# Substitutions in an antibody Fv against a Halomonas protein

Our target is the opioid growth factor receptor-related protein from Halomonas.

Target sequence: AFANDESLRMNHRHSLDVMLAFFGLMREEHHVQALPTLNMREHIWLKRGGHNHLRISRIIRSLHLCHQPALATAFQQAVIEIGTQQGVVSEQSVGYWRAVRLTAWHEARQ

Starting Fv, numbered sequentially along each chain: VH: EVQLVQSGAEVKKPGESLKISCKGSGYKFEYRWLGWVRQMPGKGLEWMGIIKPYDSDTRYSPSFQGQVTISADKSISTAYLQWSSLKASDTAMYYCARGQHGSITLAFWGQGTLVTVSS VL: DIQMTQSPSSLSASVGDRVTITCRASQSVLFVANWYQQKPGKAPKLLIYAADKLQSGVPSRFSGSGSGTDFTLTISSLQPEDFATYYCQQNLKGRITFGQGTKVEVK

A model of the two together, with the target as the first chain:
């Protein structure tokens, strides 16, 4: 049983912060931004593809399903902008990331 | 509140050097890309280059590579655009602008510095 | 480099008109296209980023659409303060290019 919905959301945001740091990103309130140390050598998600791009899709979906749509949108926007501007992420991955809200919406209706 | 305050208008002669500045406040200066944009009289916007002050990672438009120097002093939250030898064709308005959220989407703009180069 | 070509270069319109400006990239820029407004003597102002995201503080009559090579800025009902020059801009892979601009004038 859930004793505290805010406690669960705080734990989810903490987990997000750990993943963000791994990607060379940070959360500032409900915005996601690049750390000044972001680079393609250390933050390999900036490359064309790989399993980290699937993890990004899952993170976006998880934030929607856990009722944090503002953070989901902020993260989605950040990875698209940063990944295409400072990296070489593929058009296919960008397409998947942009579509995740529709997928989560359809799943919630079921 | 994010502010970018540029140095004042300049009137110069061809061949002179010039360094104009852009001071940022209201944010962590070294964390954000800062770009320079030229607008010649009656013309559109032209990107000149961007710099990340944290490590001075600097990227130039091919049209401006070797023509200007972009630099930053993060200890005083200031970026610079510099010419070693001005030409009359350098007469223009020069804007600095800051990226949002660590991207290079230029969302916050300085007031502009008018540079006039004439004999 | 990627060229951004706006159409039209200028247009005349009246308050209340629906205004559409298009921008074509010489190659795909995915969704990394932005729109700026500039009034005489003023710095540019970001209106739309990432093709279709409305910047904070920008009225909802402005909207953007498109992906790949074709992008559109729409003003659903032109207001007196919207007479200005509009620029599209791409920033794929850290290489920024602006379109040549579209001047929206009072009819």

Every structure and binding change here comes from a prediction model's assessment of the interface, not from measurement.

## 1. VH G102P and VL L30A/D52R

We begin with the starting Fv as our template. The backbone of VH G102 hydrogen-bonds to target Q86, VL L30 rests against target T84 and E91, and VL D52 forms a salt bridge with target R98.

Computed binding goes down sharply. The proline keeps the backbone bond and reaches target E81 and I82, but the alanine only grazes E91, and the salt bridge is gone. Lost packing and a charge reversal beside R98 are both plausible causes.

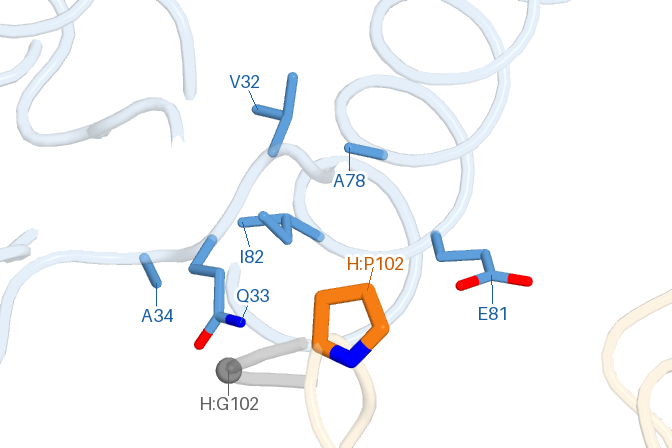
VH G102P near target E81 and I82, with the old residue in gray, the new in orange and the target in blue. Each close-up shows one of several predicted models, with close polar atoms joined by dashes; the text follows the consensus of the predictions, so the two can differ.

## 2. VH Y31F/Y54H/G102I

Both tyrosines lie against target P36, and VH Y54 also meets target T37. The glycine offers just its backbone bond to target Q86.

The predicted effect is about neutral, so we keep the template. Both new rings preserve the packing, and phenylalanine adds target M26. Isoleucine nestles among target Q33, Q77, A78, E81 and I82. That gain may be offset by lost hydrogen bonds, including the glycine's and one from VH H101 to target A34.

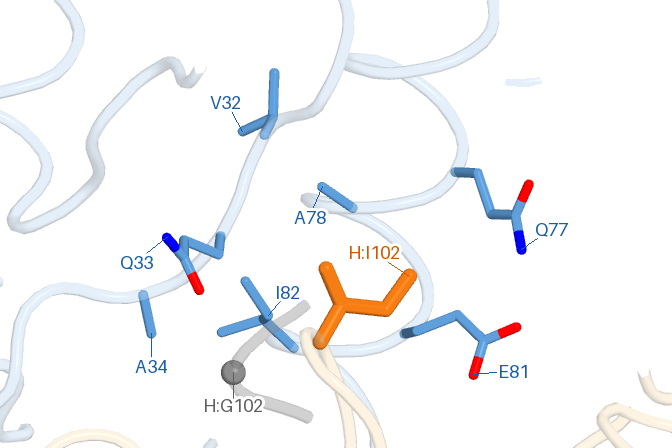
VH G102I among target Q33, Q77, A78, E81 and I82.

## 3. VH H101I and VL V32T

Now consider VH H101, which touches target H31 and Q33 and pairs backbones with target A34. VL V32 only brushes target T84 and Q85.

This variant is disfavored by the calculation. Threonine settles against Q85, but isoleucine hardly reaches Q33. The Fv shifts, and hydrogen bonds from VH R32, I104 and T105 disappear. Perhaps the histidine helps seat CDR-H3, though we cannot separate the two substitutions.

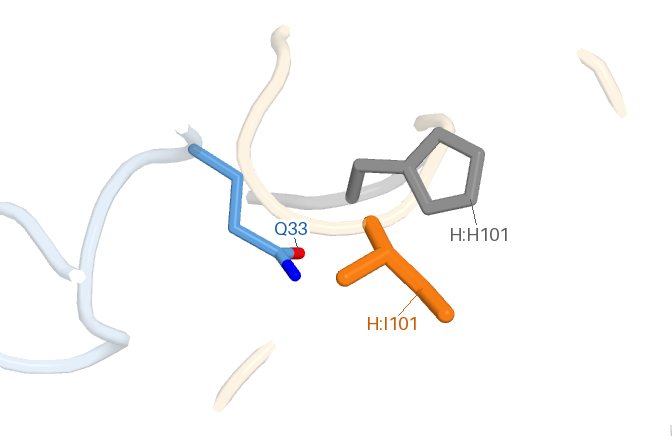
VH H101I beside target Q33, with the old binder laid onto the new pose.

## 4. VH G102F/S103E and VL K53N

VH G102 bonds to target Q86, while its neighbor S103 skims target E81, Q85 and Q86. VL K53 leans on target Q77.

Here the predicted effect is negative. Asparagine hydrogen-bonds to Q77, but phenylalanine finds no stable partner and glutamate makes little contact. VH H101 and T105 also lose hydrogen bonds. An acid near E81, beside a bulky ring, may unsettle the loop.

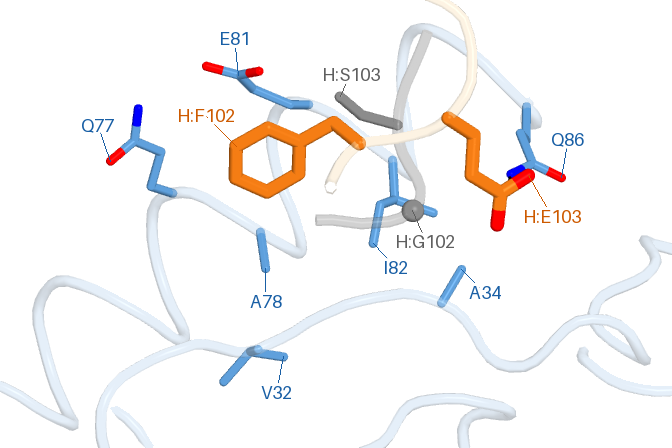
VH G102F/S103E with target Q77, E81, I82 and Q86.

## 5. VH W33N/H101M/G102M

VH W33 both packs against target Q86 and hydrogen-bonds to it. The glycine bonds to that same glutamine, and the histidine engages target H31, Q33 and A34.

Computed binding goes down. Asparagine scarcely reaches Q86. The methionines touch target Q33, Q77 and A78, but neither retains its predecessor's backbone bond. Flexible nonpolar contacts seem a poor exchange for the hold on Q86.

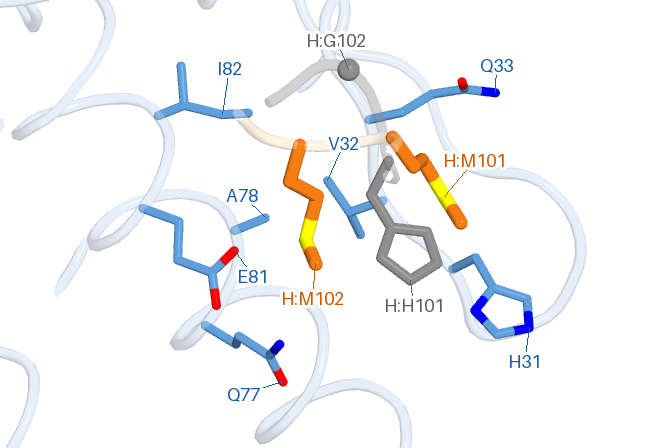
VH H101M/G102M near target H31, Q33, Q77 and A78.

## 6. VH K28R and VL K93R

Next, two lysines become arginines. VH K28 has no lasting contact, whereas VL K93 pairs backbones with target T84 and lies against target V88.

The calculation favors this variant, and it becomes the template. VL R93 keeps both contacts and adds a hydrogen bond to the backbone of target V89, despite the like charge of target R48 nearby. VH R28 merely brushes target M26. Arginine's reach toward that backbone is the likelier explanation, although neither substitution is tested alone.

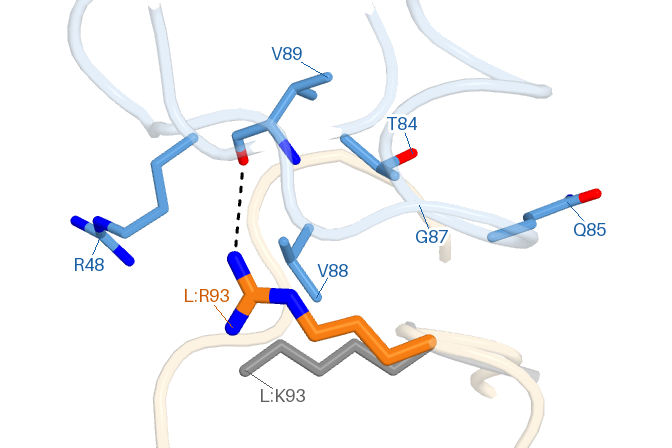
VL K93R with target R48, T84, V88 and V89.

## 7. VH R32K and VL L30S/V32H

In our new template, VH R32 hydrogen-bonds to target Q33. VL L30 covers target T84 and E91, and VL V32 sits just at the edge of T84 and Q85.

The predicted effect is strongly negative. Lysine preserves the Q33 bond, and histidine touches target I80 and bonds to T84. However, both VL S30 and VL L92 now miss T84. The larger histidine may displace useful packing that a small serine cannot supply.

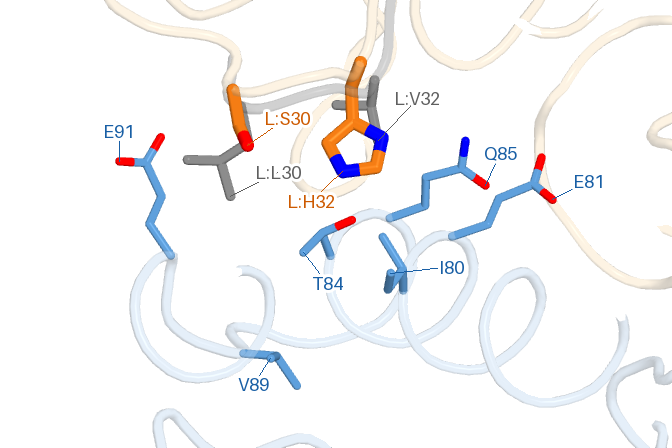
VL L30S/V32H beside target I80, T84 and E91.

## 8. VH Y54N and VL K53R/N91W

VH Y54 spans target P36 and T37. VL K53 touches target Q77, close to the positive charge of target R98, and VL N91 packs and hydrogen-bonds with target Q85.

Computed binding falls a long way. Arginine adds a bond to target Q76, but the new asparagine loses T37, and tryptophan touches Q85 without bonding to it. VH K52 also releases the backbone of target L38. The cost probably comes from weakening two separate patches.

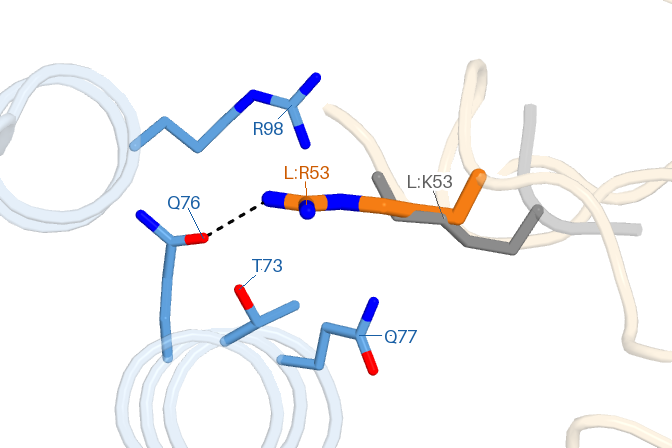
VL K53R with target Q76, Q77 and R98.

## 9. VH Y31N/Y54N/G102S

We return to the tyrosines around target P36 and the glycine bonded to target Q86, this time with small polar replacements.

The calculation strongly disfavors them. Serine bonds to target E81 instead of Q86. VH N54 still meets P36, but VH N31 hardly does, and VH K52 loses its hold on that target loop. Recall that variant 2 keeps rings at both tyrosine positions and is tolerated. The comparison suggests that the proline prefers flat aromatic neighbors.

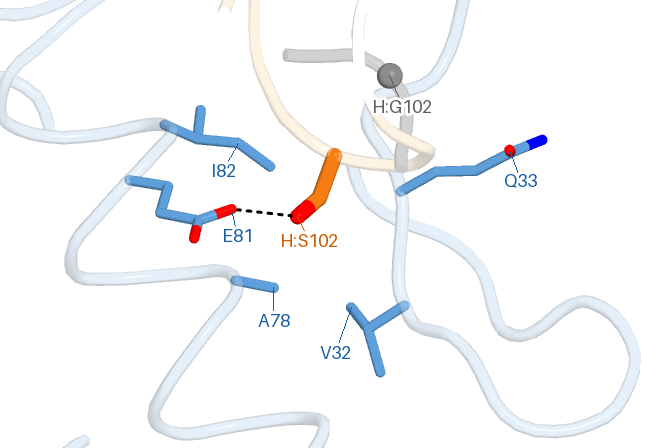
VH G102S near target E81 and I82, with the old binder laid onto the new pose.

## 10. VH Y31F/R32T

These CDR-H1 neighbors have different jobs: the tyrosine rests on target P36, and the arginine hydrogen-bonds to target Q33.

Computed binding is essentially unchanged, and the template stays. Phenylalanine maintains the proline contact, while threonine has no steady partner. Apparently both the tyrosine's hydroxyl and the arginine's bond are dispensable here.

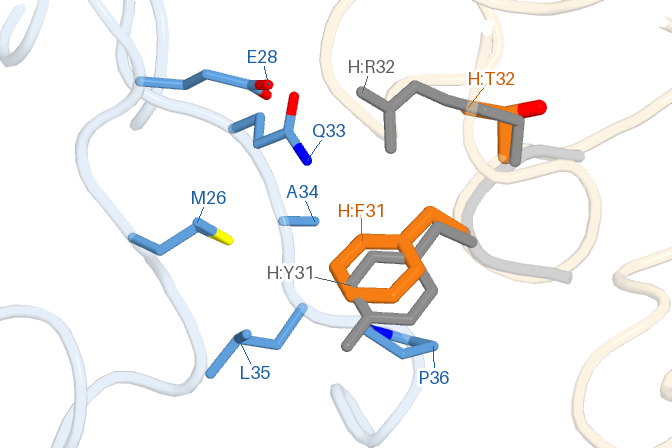
VH Y31F/R32T with target M26, E28, Q33 and P36.

## 11. VH Y31R/G102E and VL F31L

Two rings are replaced here: VH Y31, on target P36, and VL F31, on target V94 and R98. VH G102 again starts with its bond to target Q86.

We see a large drop in computed binding. Arginine still meets P36, and glutamate keeps the Q86 bond while adding one to target H31. But leucine loses V94, and VH H101 and T105 lose hydrogen bonds. Less aromatic surface and an acid near target E81 could both contribute.

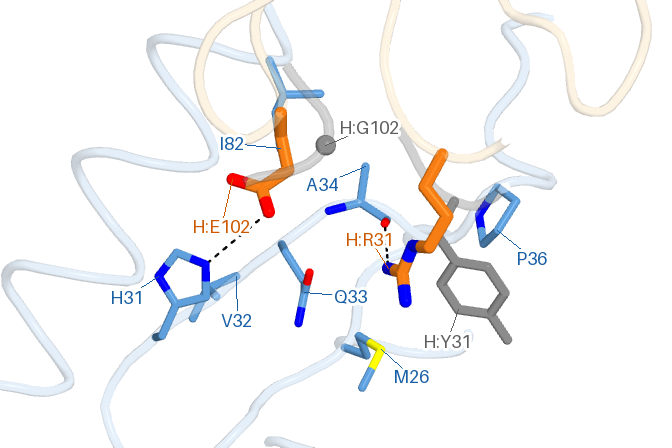
VH Y31R/G102E near target H31, Q33, A34 and P36.

## 12. VH I104H and VL Y49R

VH I104 lies against target Q85 and bonds to it through its backbone. VL Y49, in the framework, only skims target Q77 and E81.

The calculation shows no real preference, so neither substitution is kept. Histidine preserves the Q85 contacts and adds target Q86. Arginine gains a hydrogen bond to Q77 and a salt bridge with E81. Meanwhile VH T105 loses its bond to E81, so that acid may simply be exchanging partners.

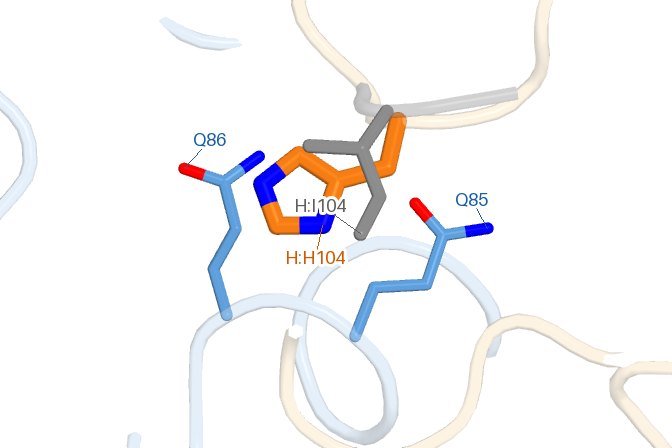
VH I104H beside target Q85 and Q86.

## 13. VH Y31F and VL K53N/G94D

VH Y31 sits on target P36, VL K53 touches target Q77, and VL G94 pairs backbones with target Q85.

This combination has a negative predicted effect. Yet all those contacts survive, and VL N53 and R93 gain hydrogen bonds, so the contacts do not explain it. Because VH Y31F appears in two neutral variants, suspicion falls on the VL substitutions.

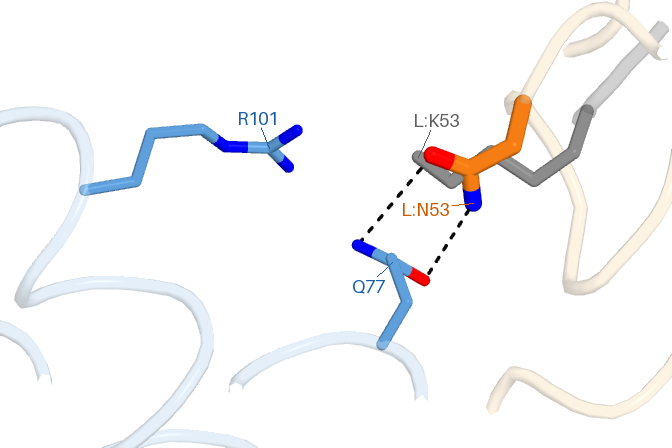
VL K53N with target Q77 and R101.

## 14. VH G102N and VL L30M/K53R

VH G102 has its backbone bond to target Q86, VL L30 covers target T84 and E91, and VL K53 meets target Q77 near R98.

Computed binding goes up, and all three substitutions enter the template. Asparagine keeps the Q86 bond, fits against target Q33 and I82, and hydrogen-bonds to the backbone of target V32 and A34. Its neutral amide can both donate and accept, which plausibly suits an exposed strand. Methionine extends the packing to target V94, while arginine largely withdraws from Q77 and R98. Any of the three could contribute.

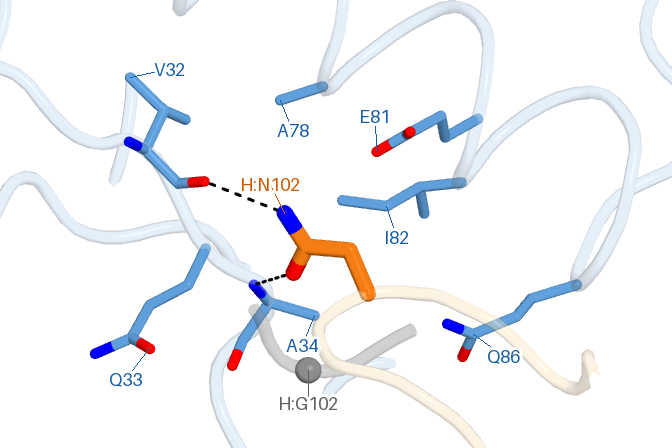
VH G102N among target V32, Q33, A34, I82 and Q86.

## 15. VH I104L and VL N91T

In this template, both residues hydrogen-bond to target Q85, the isoleucine through its backbone.

The predicted effect is negligible, and we carry neither forward. Both replacements keep their bonds and pack against Q85, while VH S103 loses its bond there and VL M30 slips off target V94. Side chains of similar size seem acceptable, with gains and losses balancing.

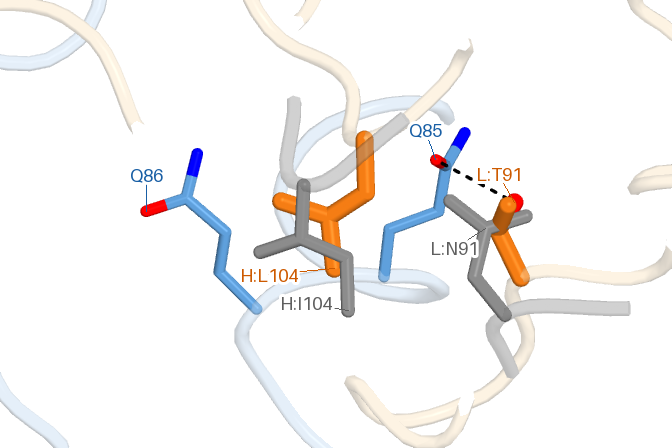
VH I104L and VL N91T beside target Q85 and Q86.

## 16. VH K52G/Y54W/I104R

VH K52 hydrogen-bonds to the backbone of target P36 and L38, and VH Y54 covers target P36 and T37. VH I104 makes its backbone bond to target Q85.

This variant is heavily disfavored by the calculation. Arginine preserves the Q85 bond, but glycine loses the lysine's contacts and tryptophan touches only P36. VH W33 and N102 also let go of target Q86. Removing the lysine's anchor may loosen the neighboring loops, though the two bulkier residues could share the blame.

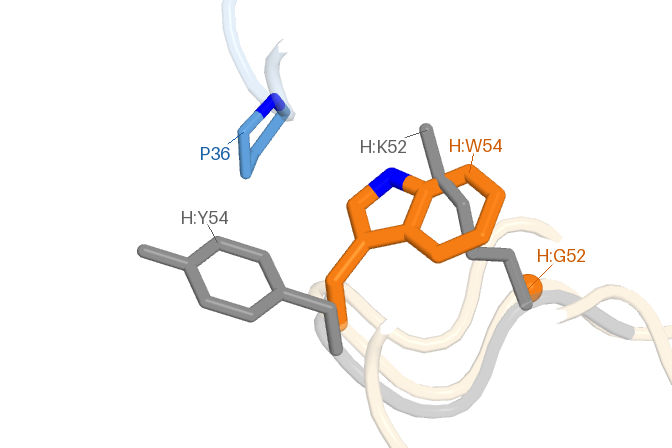
VH K52G/Y54W near target P36, with the old binder laid onto the new pose.

## 17. VH N102W/I104Y

VH N102 links the target strand at V32 to A34 with the target helix at I82 and Q86. VH I104 bonds to target Q85.

With these rings, computed binding goes down. Tryptophan spreads across target V32, Q77, A78, E81 and I82 and bonds to E81, while tyrosine keeps the backbone bond and covers Q85 and Q86. The asparagine's hydrogen bonds are gone, however, and the extra surface apparently does not compensate.

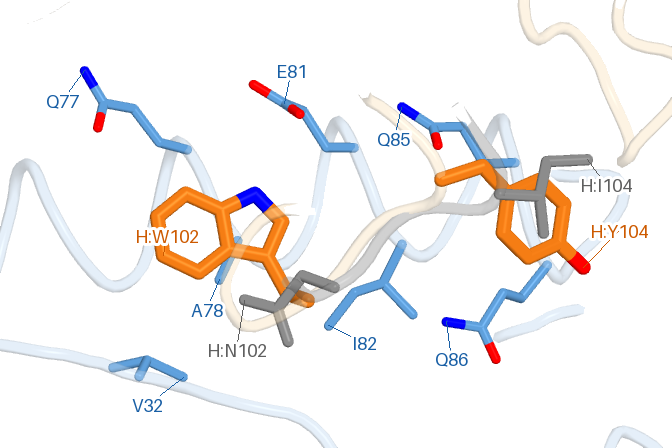
VH N102W/I104Y with target V32, E81, I82, Q85 and Q86.

## What this target wants from a binder

Our best design is variant 14, carrying VH K28R/G102N and VL L30M/K53R/K93R. The calculation favors it over the start, and its interface is predicted with confidence.

Final sequence: VH: EVQLVQSGAEVKKPGESLKISCKGSGYRFEYRWLGWVRQMPGKGLEWMGIIKPYDSDTRYSPSFQGQVTISADKSISTAYLQWSSLKASDTAMYYCARGQHNSITLAFWGQGTLVTVSS VL: DIQMTQSPSSLSASVGDRVTITCRASQSVMFVANWYQQKPGKAPKLLIYAADRLQSGVPSRFSGSGSGTDFTLTISSLQPEDFATYYCQQNLRGRITFGQGTKVEVK

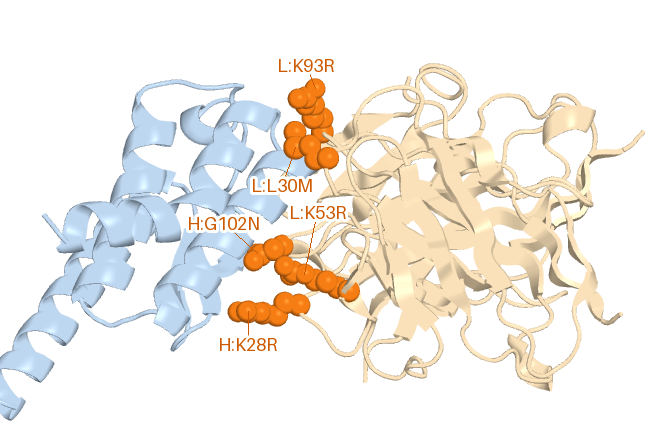
The final complex, with the target in pale blue, the binder in pale orange and the side chains that differ from the start as orange spheres.

The predictions favor a binder that surrounds target T84, Q85 and Q86 with hydrogen bonds, from VH W33, VL N91 and the backbones of both CDR3 loops. At VH 102, they favor a small neutral amide that reaches the target strand. Around target P36, they favor aromatic rings at VH 31 and 54, with lysine at VH 52 bonding to the target backbone. In VL, they favor a long nonpolar side chain at 30 and arginine at 93.

These preferences are inferred from combined substitutions. With that caution, the predictions argue against acids at VH 102 or 103, bulky rings at VL 32 or 91, and shrinking VH W33, VH K52 or VL 30. Added contact surface alone is no promise of better computed binding.